# Mutating a minibinder against a Trichomonas vaginalis Apple domain-containing protein

Target sequence: MVSDLHHLFSAPKTLNGARSNYKFDEFPYSECIKFCKDNECQTTAPSNPDQYSCLHKSKKKWMPVKKDRGQVVRAIFYFFTVYGEKYCKLSDLGDLSTLKSWNQNYPPSDFEILRNNIVNQTQGNINPYIDDYSLVNQAF

Starting binder sequence: QSHEIVVLIIQFRGWVVVAPVERNTEEGRRKVESIFANLASKVAPEDLEELEEYEEEVLEFVDQ

Co-folded model of the target and the binder:
Amino acid sequence: MVSDLHHLFSAPKTLNGARSNYKFDEFPYSECIKFCKDNECQTTAPSNPDQYSCLHKSKKKWMPVKKDRGQVVRAIFYFFTVYGEKYCKLSDLGDLSTLKSWNQNYPPSDFEILRNNIVNQTQGNINPYIDDYSLVNQAF
Amino acid sequence: QSHEIVVLIIQFRGWVVVAPVERNTEEGRRKVESIFANLASKVAPEDLEELEEYEEEVLEFVDQ
């Protein structure tokens, strides 16, 4: 019974609805039932949906906003590099090919690299997939 | 039951932490507090109140 092994906390005021073990996935906006930006969610499709995260109509899949996809998946790949599948399967978080495509299509920004360097200076470790995102294909 | 390990994905202002946390234990609570203290050292001062609210919500989940 390990179906609830991860949670995403992205919006404080709607935490119960956002605290799920949703799989990360990519799907058409026409399949979204809820769109979230900043700390607010709406059920009406926005005119600029690329700036929103969305909940799938099945209520079991989450699609992060495009700007977050790369950093989310690189953090997930780092977690599995450190822990393996000791706590959960990678397939429980999302489809591997989808997660790898997000890493490739949303490469690390200068801000993500800067944040990784701050962690290294304060904790003495880095996420190697931020320094060289091509390593994901070699490891997974 | 109440001692299960969950994998938290904590995302705030472009920071992402993925960590295993044991629920309903002092160790799990301390781990969440450590994660949020680390985030607090990195975020802008105007974001600290929202970060504290987020920490409270995560702790509430972890202490169930």

The target is an Apple domain-containing protein from Trichomonas vaginalis, possibly a single domain of it. The first strand of the 64-residue binder pairs with the target strand running from D4 to L8. Its second strand lies across helical target residues, including A75, F79 and R115. Binder helix 1 reaches target Q123, and helix 2 covers the region around target F9 and P12.

All structures and binding outcomes here are computed predictions, not measurements. Each trial mutates the parent, meaning the best design so far, and mutations always refer to the binder.

## The strands and neighbouring helices

Trial 1, W15Y, scores above the parent. On binder strand 2, tryptophan packs against target R115 and I118, whereas tyrosine keeps only R115. A smaller ring with a polar tip may sit comfortably beside the arginine, but the contacts alone do not explain the gain. Y15 is carried forward.

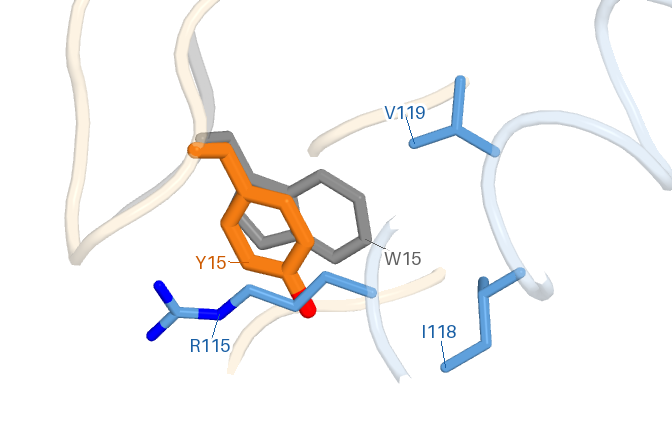
W15Y beside target R115, I118 and V119, with the old side chain in gray, the new one in orange and target residues in blue. In every panel, a dashed line is a polar contact in that particular model; the description keeps to bonds found in a majority of the models.

Trial 2, F12K+E53W, scores far below the parent. On strand 1, F12 rests on target A11, while lysine instead hydrogen-bonds to target N39. On helix 2, E53 lies against target K13, a favorable charge pairing, and tryptophan finds no lasting partner. The pose shifts, and binder I9 and F61 lose some packing on the target strand. Either mutation could be responsible.

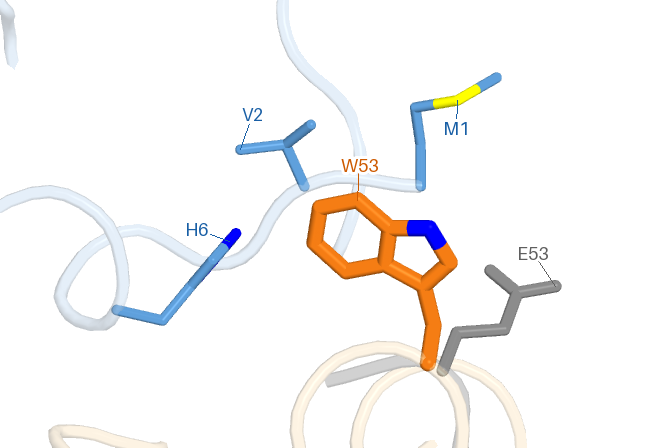
E53W with target M1, V2 and H6, the old binder laid onto the new pose.

Trial 3, V7L+R13I, falls far below the parent and yields no reliable binding pose. Binder V7 pairs its backbone with target L5 and H7 and fits its side chain among target H6, F79, Y87 and C88. Leucine is longer and less suited to strands, so it may not fit there. Loop residue R13 makes a backbone hydrogen bond to target R115, and its replacement could also contribute.

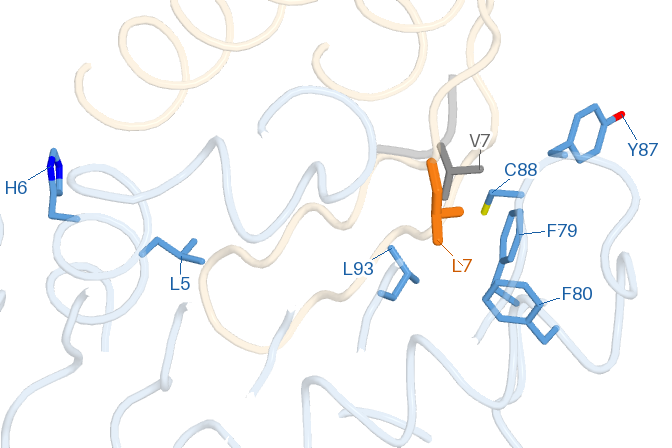
V7L among target L5, H6, F79, F80, Y87, C88 and L93.

Trial 4, V17W+K42L, comes out above the parent. V17 on strand 2 has no persistent target contact, but tryptophan reaches target Q123. On helix 1, lysine's packing on target I118 gives way to leucine's light contact with target I118, V119 and T122. Binder Y15 also gains target V119, and binder N38 packs on target Q123. Together the mutations plausibly suit this largely nonpolar patch, and both are kept.

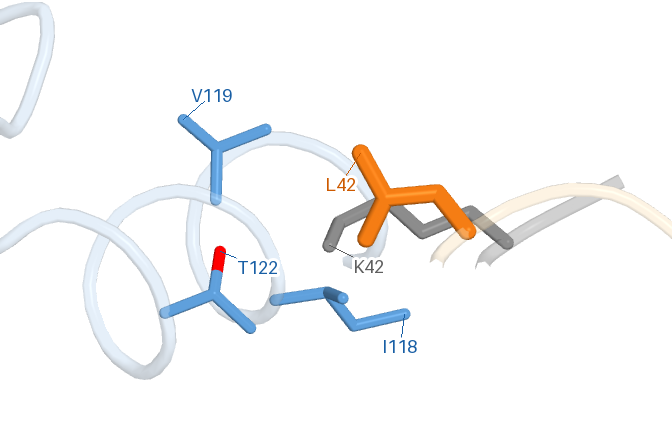
K42L facing target I118, V119 and T122.

Trial 5, V7Y+Y15W, scores far below the parent. The predicted pose becomes too uncertain to assign contacts. In the parent, V7 packs against target H6, F79 and C88, and Y15 against target R115 and V119. The starting design accommodates W15, so suspicion falls on the bulky ring at position 7, although W15 now has new neighbours.

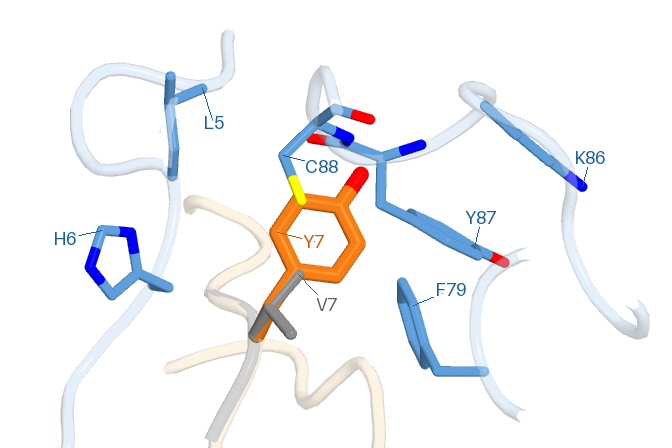
V7Y near target L5, H6, F79, K86, Y87 and C88, the variant laid onto the earlier design's pose.

## Helix 2 and the strand pairing

Trial 6, Y54L, scores level with the parent, which stays in place. Y54 on helix 2 hydrogen-bonds to the backbone of target F9 and S10 and packs on both, as well as on target A11. Leucine cannot make these bonds but still covers target F9 and S10. Nonpolar packing appears to be enough here.

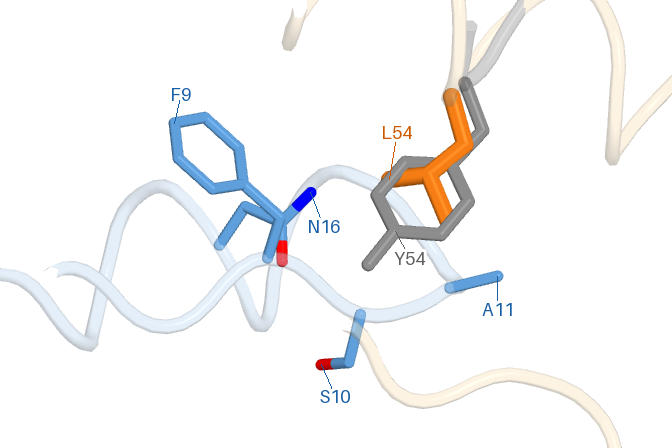
Y54L next to target F9, S10, A11 and N16.

Trial 7, A19R+V62I, scores above the parent. On strand 2, A19 only grazes target F79, and arginine adds just a faint contact with target N125. Position 62 on helix 2 has no consistent target contact before or after. The modelled strand pairing changes, however: binder V7 now bonds to the backbone of target D4 and H6 instead of L5 and H7, and binder I5 also pairs with target D4. The mutated side chains' contacts do not explain the improvement. Both mutations join the parent.

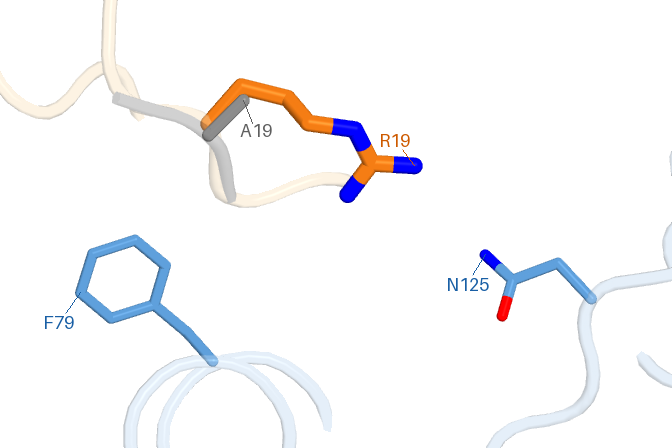
A19R with target F79 and N125.

In trial 8, Y54L+E57Q scores about the same as the parent and is not adopted. Y54 now hydrogen-bonds to the backbone of target L8 and F9 and packs on them and on target S10 and P12. Leucine retains only target F9. Further along helix 2, E57 touches target P12, while glutamine touches target K13 and hydrogen-bonds to target N16. This edge seems tolerant of rearranged contacts.

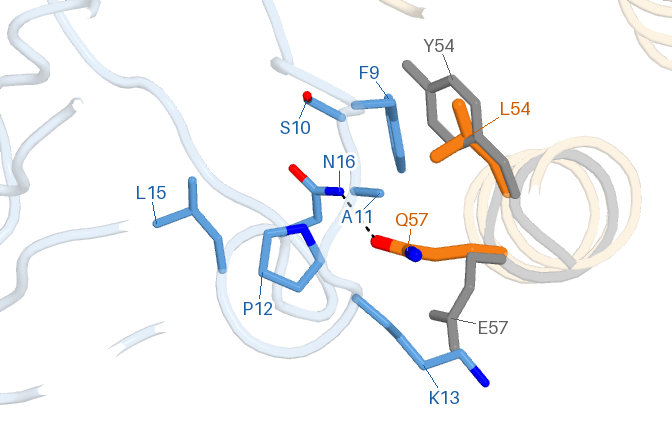
Y54L+E57Q alongside target F9, S10, A11, P12, K13, L15 and N16.

## The hairpin turn and the helical flanks

Trial 9, R13K+S41E, leaves the score essentially unchanged, and the parent stands. In the turn between the strands, arginine and lysine both just brush target R115 and carry the same charge. S41 on helix 1 makes no regular target contact, and glutamate only skims target Q123. Such peripheral contacts probably contribute little.

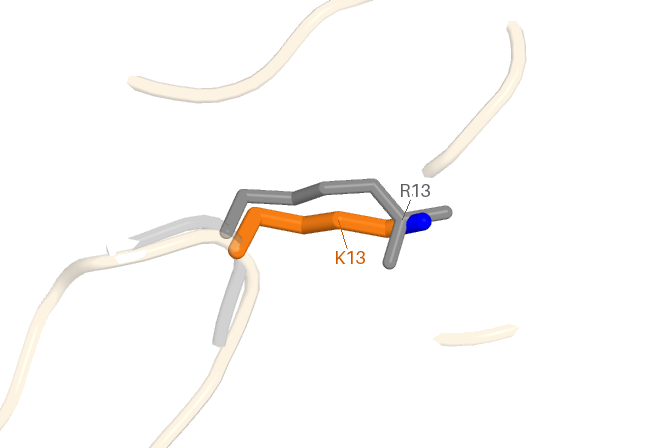
R13K, with no target residue close enough to be drawn.

Trial 10, L42Y+Y54Q, lands below the parent. Where L42 makes light contact, tyrosine packs on target I118, V119 and T122 and hydrogen-bonds to target T122 and Q123. Glutamine at 54, however, loses all of Y54's lasting contacts, and the pose shifts. Since leucine is tolerated at 54, the loss of nonpolar cover on target F9 is a plausible cause, though Y42 might also displace the binder.

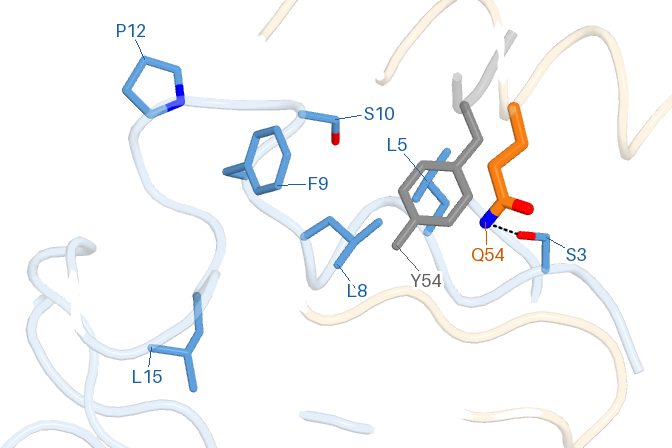
Y54Q near target S3, L5, L8, F9, S10, P12 and L15.

Trial 11, Y15F+E50Q, scores below the parent. Phenylalanine packs on target R115 and V119 just as tyrosine does, but lacks the hydroxyl. On helix 2, E50 barely reaches target S10, while glutamine hydrogen-bonds to target N39. Binder I5 and V7 lose their backbone bonds to target D4. The hydroxyl or the negative charge may matter, but this pair cannot distinguish them.

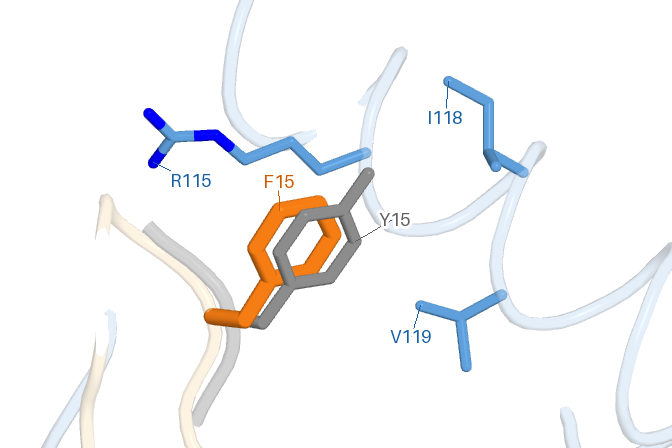
Y15F against target R115, I118 and V119.

## Along the two binder strands

Trial 12, Q11L, scores far below the parent. Q11 on strand 1 pairs its backbone with target S10 and hydrogen-bonds through its side chain to target D68. Leucine keeps the backbone link but presses a nonpolar group against the aspartate, and binder V7 loses its pairing with target D4 and H6. Covering a carboxylate without offering a hydrogen bond is probably costly.

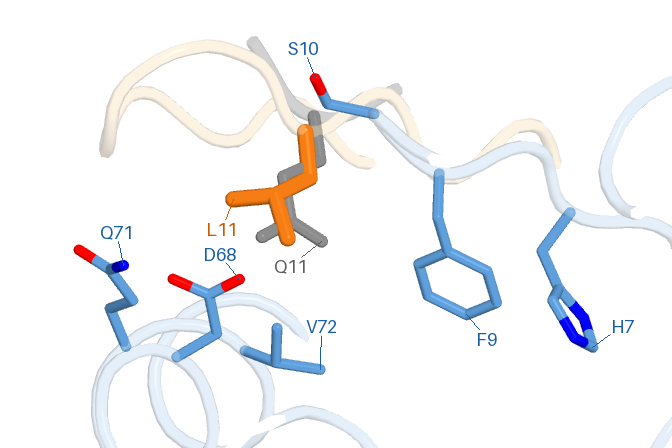
Q11L amid target H7, F9, S10, D68, Q71 and V72.

Trial 13, I5V+Y54L, roughly ties with the parent and is not carried forward. On strand 1, valine keeps isoleucine's packing on target Y87 but not its backbone bond to target D4. L54 again covers target F9 and S10 without tyrosine's hydrogen bonds. Binder V7 returns to pairing with target L5, so losing the D4 pairing need not lower the score.

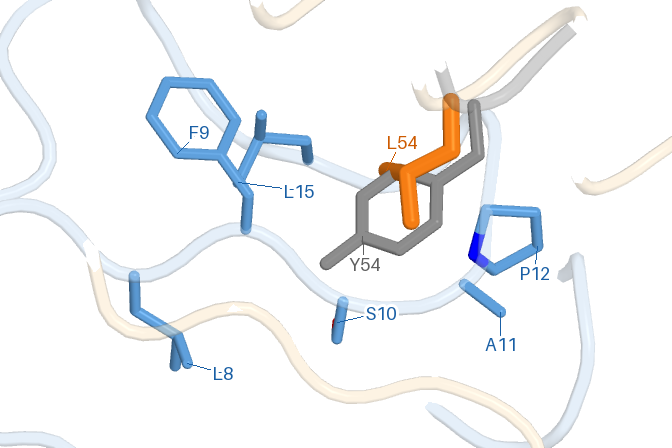
Y54L beside target L8, F9, S10, A11, P12 and L15.

Trial 14, Q11Y, ends up far below the parent. Tyrosine still hydrogen-bonds to target D68 and also packs on it, but the backbone link to target S10 disappears and the pose shifts. Taken with Q11L, this suggests that position 11 needs both a hydrogen-bond donor and a slim shape compatible with strand pairing.

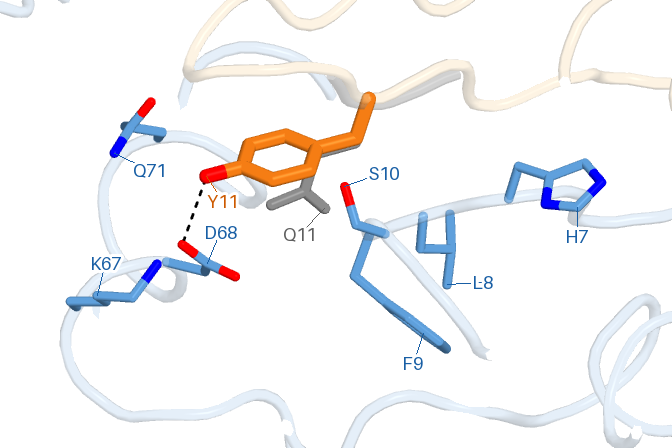
Q11Y with target H7, L8, F9, S10, K67, D68 and Q71.

Trial 15, P20L, drops far below the parent, with no dependable pose. P20 on strand 2 nestles against target F79, Y83 and Y87. Proline's compact ring stacks well on aromatic side chains and restrains the backbone. Leucine is also nonpolar, so the loss probably reflects shape or rigidity.

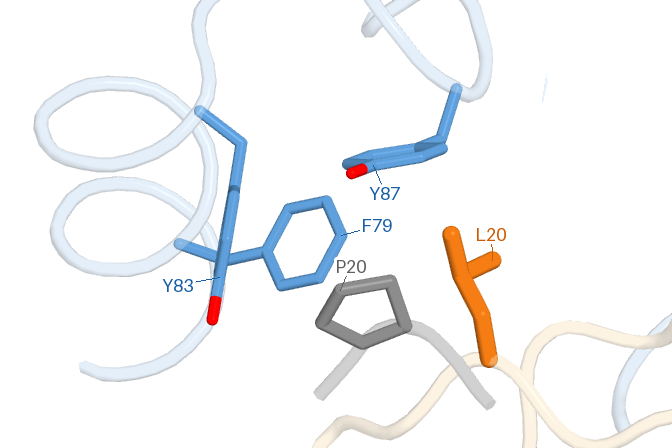
P20L facing target F79, Y83 and Y87.

Trial 16, V7F+Q11L, scores far below the parent. No trustworthy pose emerges. The parent's V7 packs on target L5, F79 and C88, where phenylalanine may be too large, and its Q11 hydrogen-bonds to target D68. Q11L alone already causes a large drop, so the separate effect of V7F is unknown.

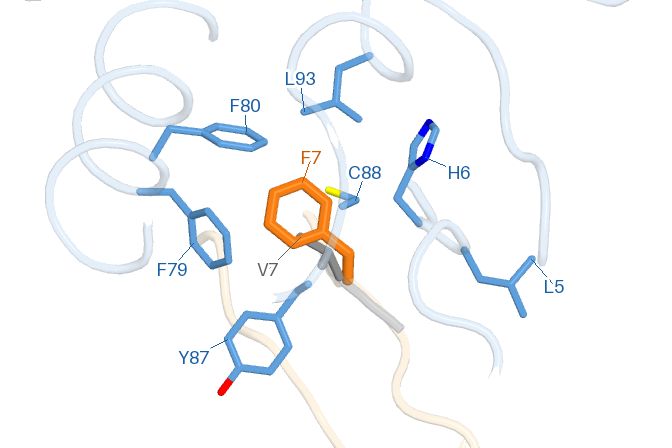
V7F among target L5, H6, F79, F80, Y87, C88 and L93.

Trial 17, V16E, also scores far below the parent, and the binder has no well-defined position on the target. V16 on strand 2 packs against target Q71 and A75. Glutamate likely forces a charge against this close-fitting helix surface, and it favors a strand less than valine does.

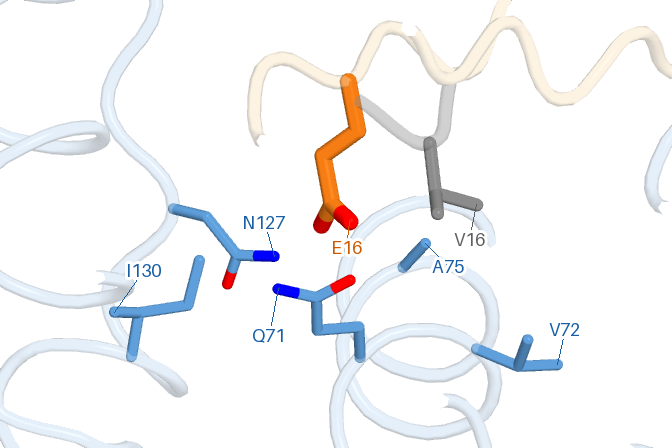
V16E near target Q71, V72, A75, N127 and I130.

## The resulting design and its interface

The best design comes from trial 7 and carries W15Y+V17W+A19R+K42L+V62I. It scores far above the starting binder, and its interface is predicted with confidence.

Final binder sequence: QSHEIVVLIIQFRGYVWVRPVERNTEEGRRKVESIFANLASLVAPEDLEELEEYEEEVLEFIDQ

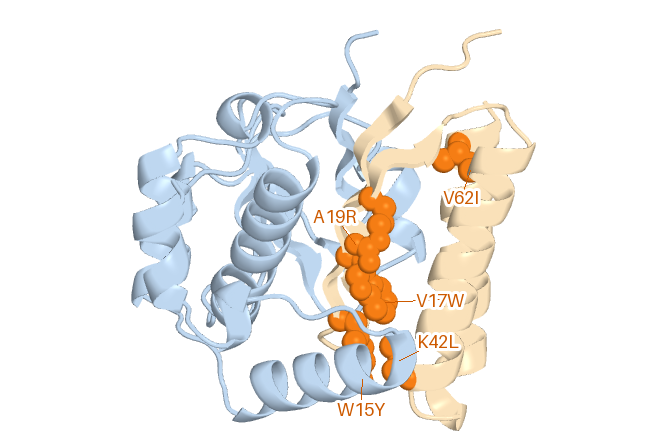
The whole final complex, with the target in pale blue, the binder in pale orange and side chains that differ from the start as orange spheres.

The predictions favor a binder strand that pairs with the target between D4 and S10, although the exact register varies. Along it, they favor valine at 7, facing target F79 and C88, and glutamine at 11, bonding to target D68. Every larger residue at 7 accompanies a lost pose, though always with a second mutation. Both leucine and tyrosine at 11 are predicted to weaken binding sharply.

On strand 2, the predictions favor compact nonpolar side chains: V16 against target Q71 and A75, and P20 against the target's aromatic cluster. Binder I9 and V18 add packing on target I76, and F61 on target R19, but none of these is varied. Near target R115 and V119, tyrosine at 15 is preferred to tryptophan. W17 with L42, and R19 with I62, are supported only as pairs. Position 54 accepts tyrosine or leucine over target F9.

The changes to avoid are extra bulk at 7, a nonpolar or aromatic residue at 11, a negative charge at 16 and leucine in place of P20. Added hydrogen bonds at the margins do not by themselves signal better predicted binding.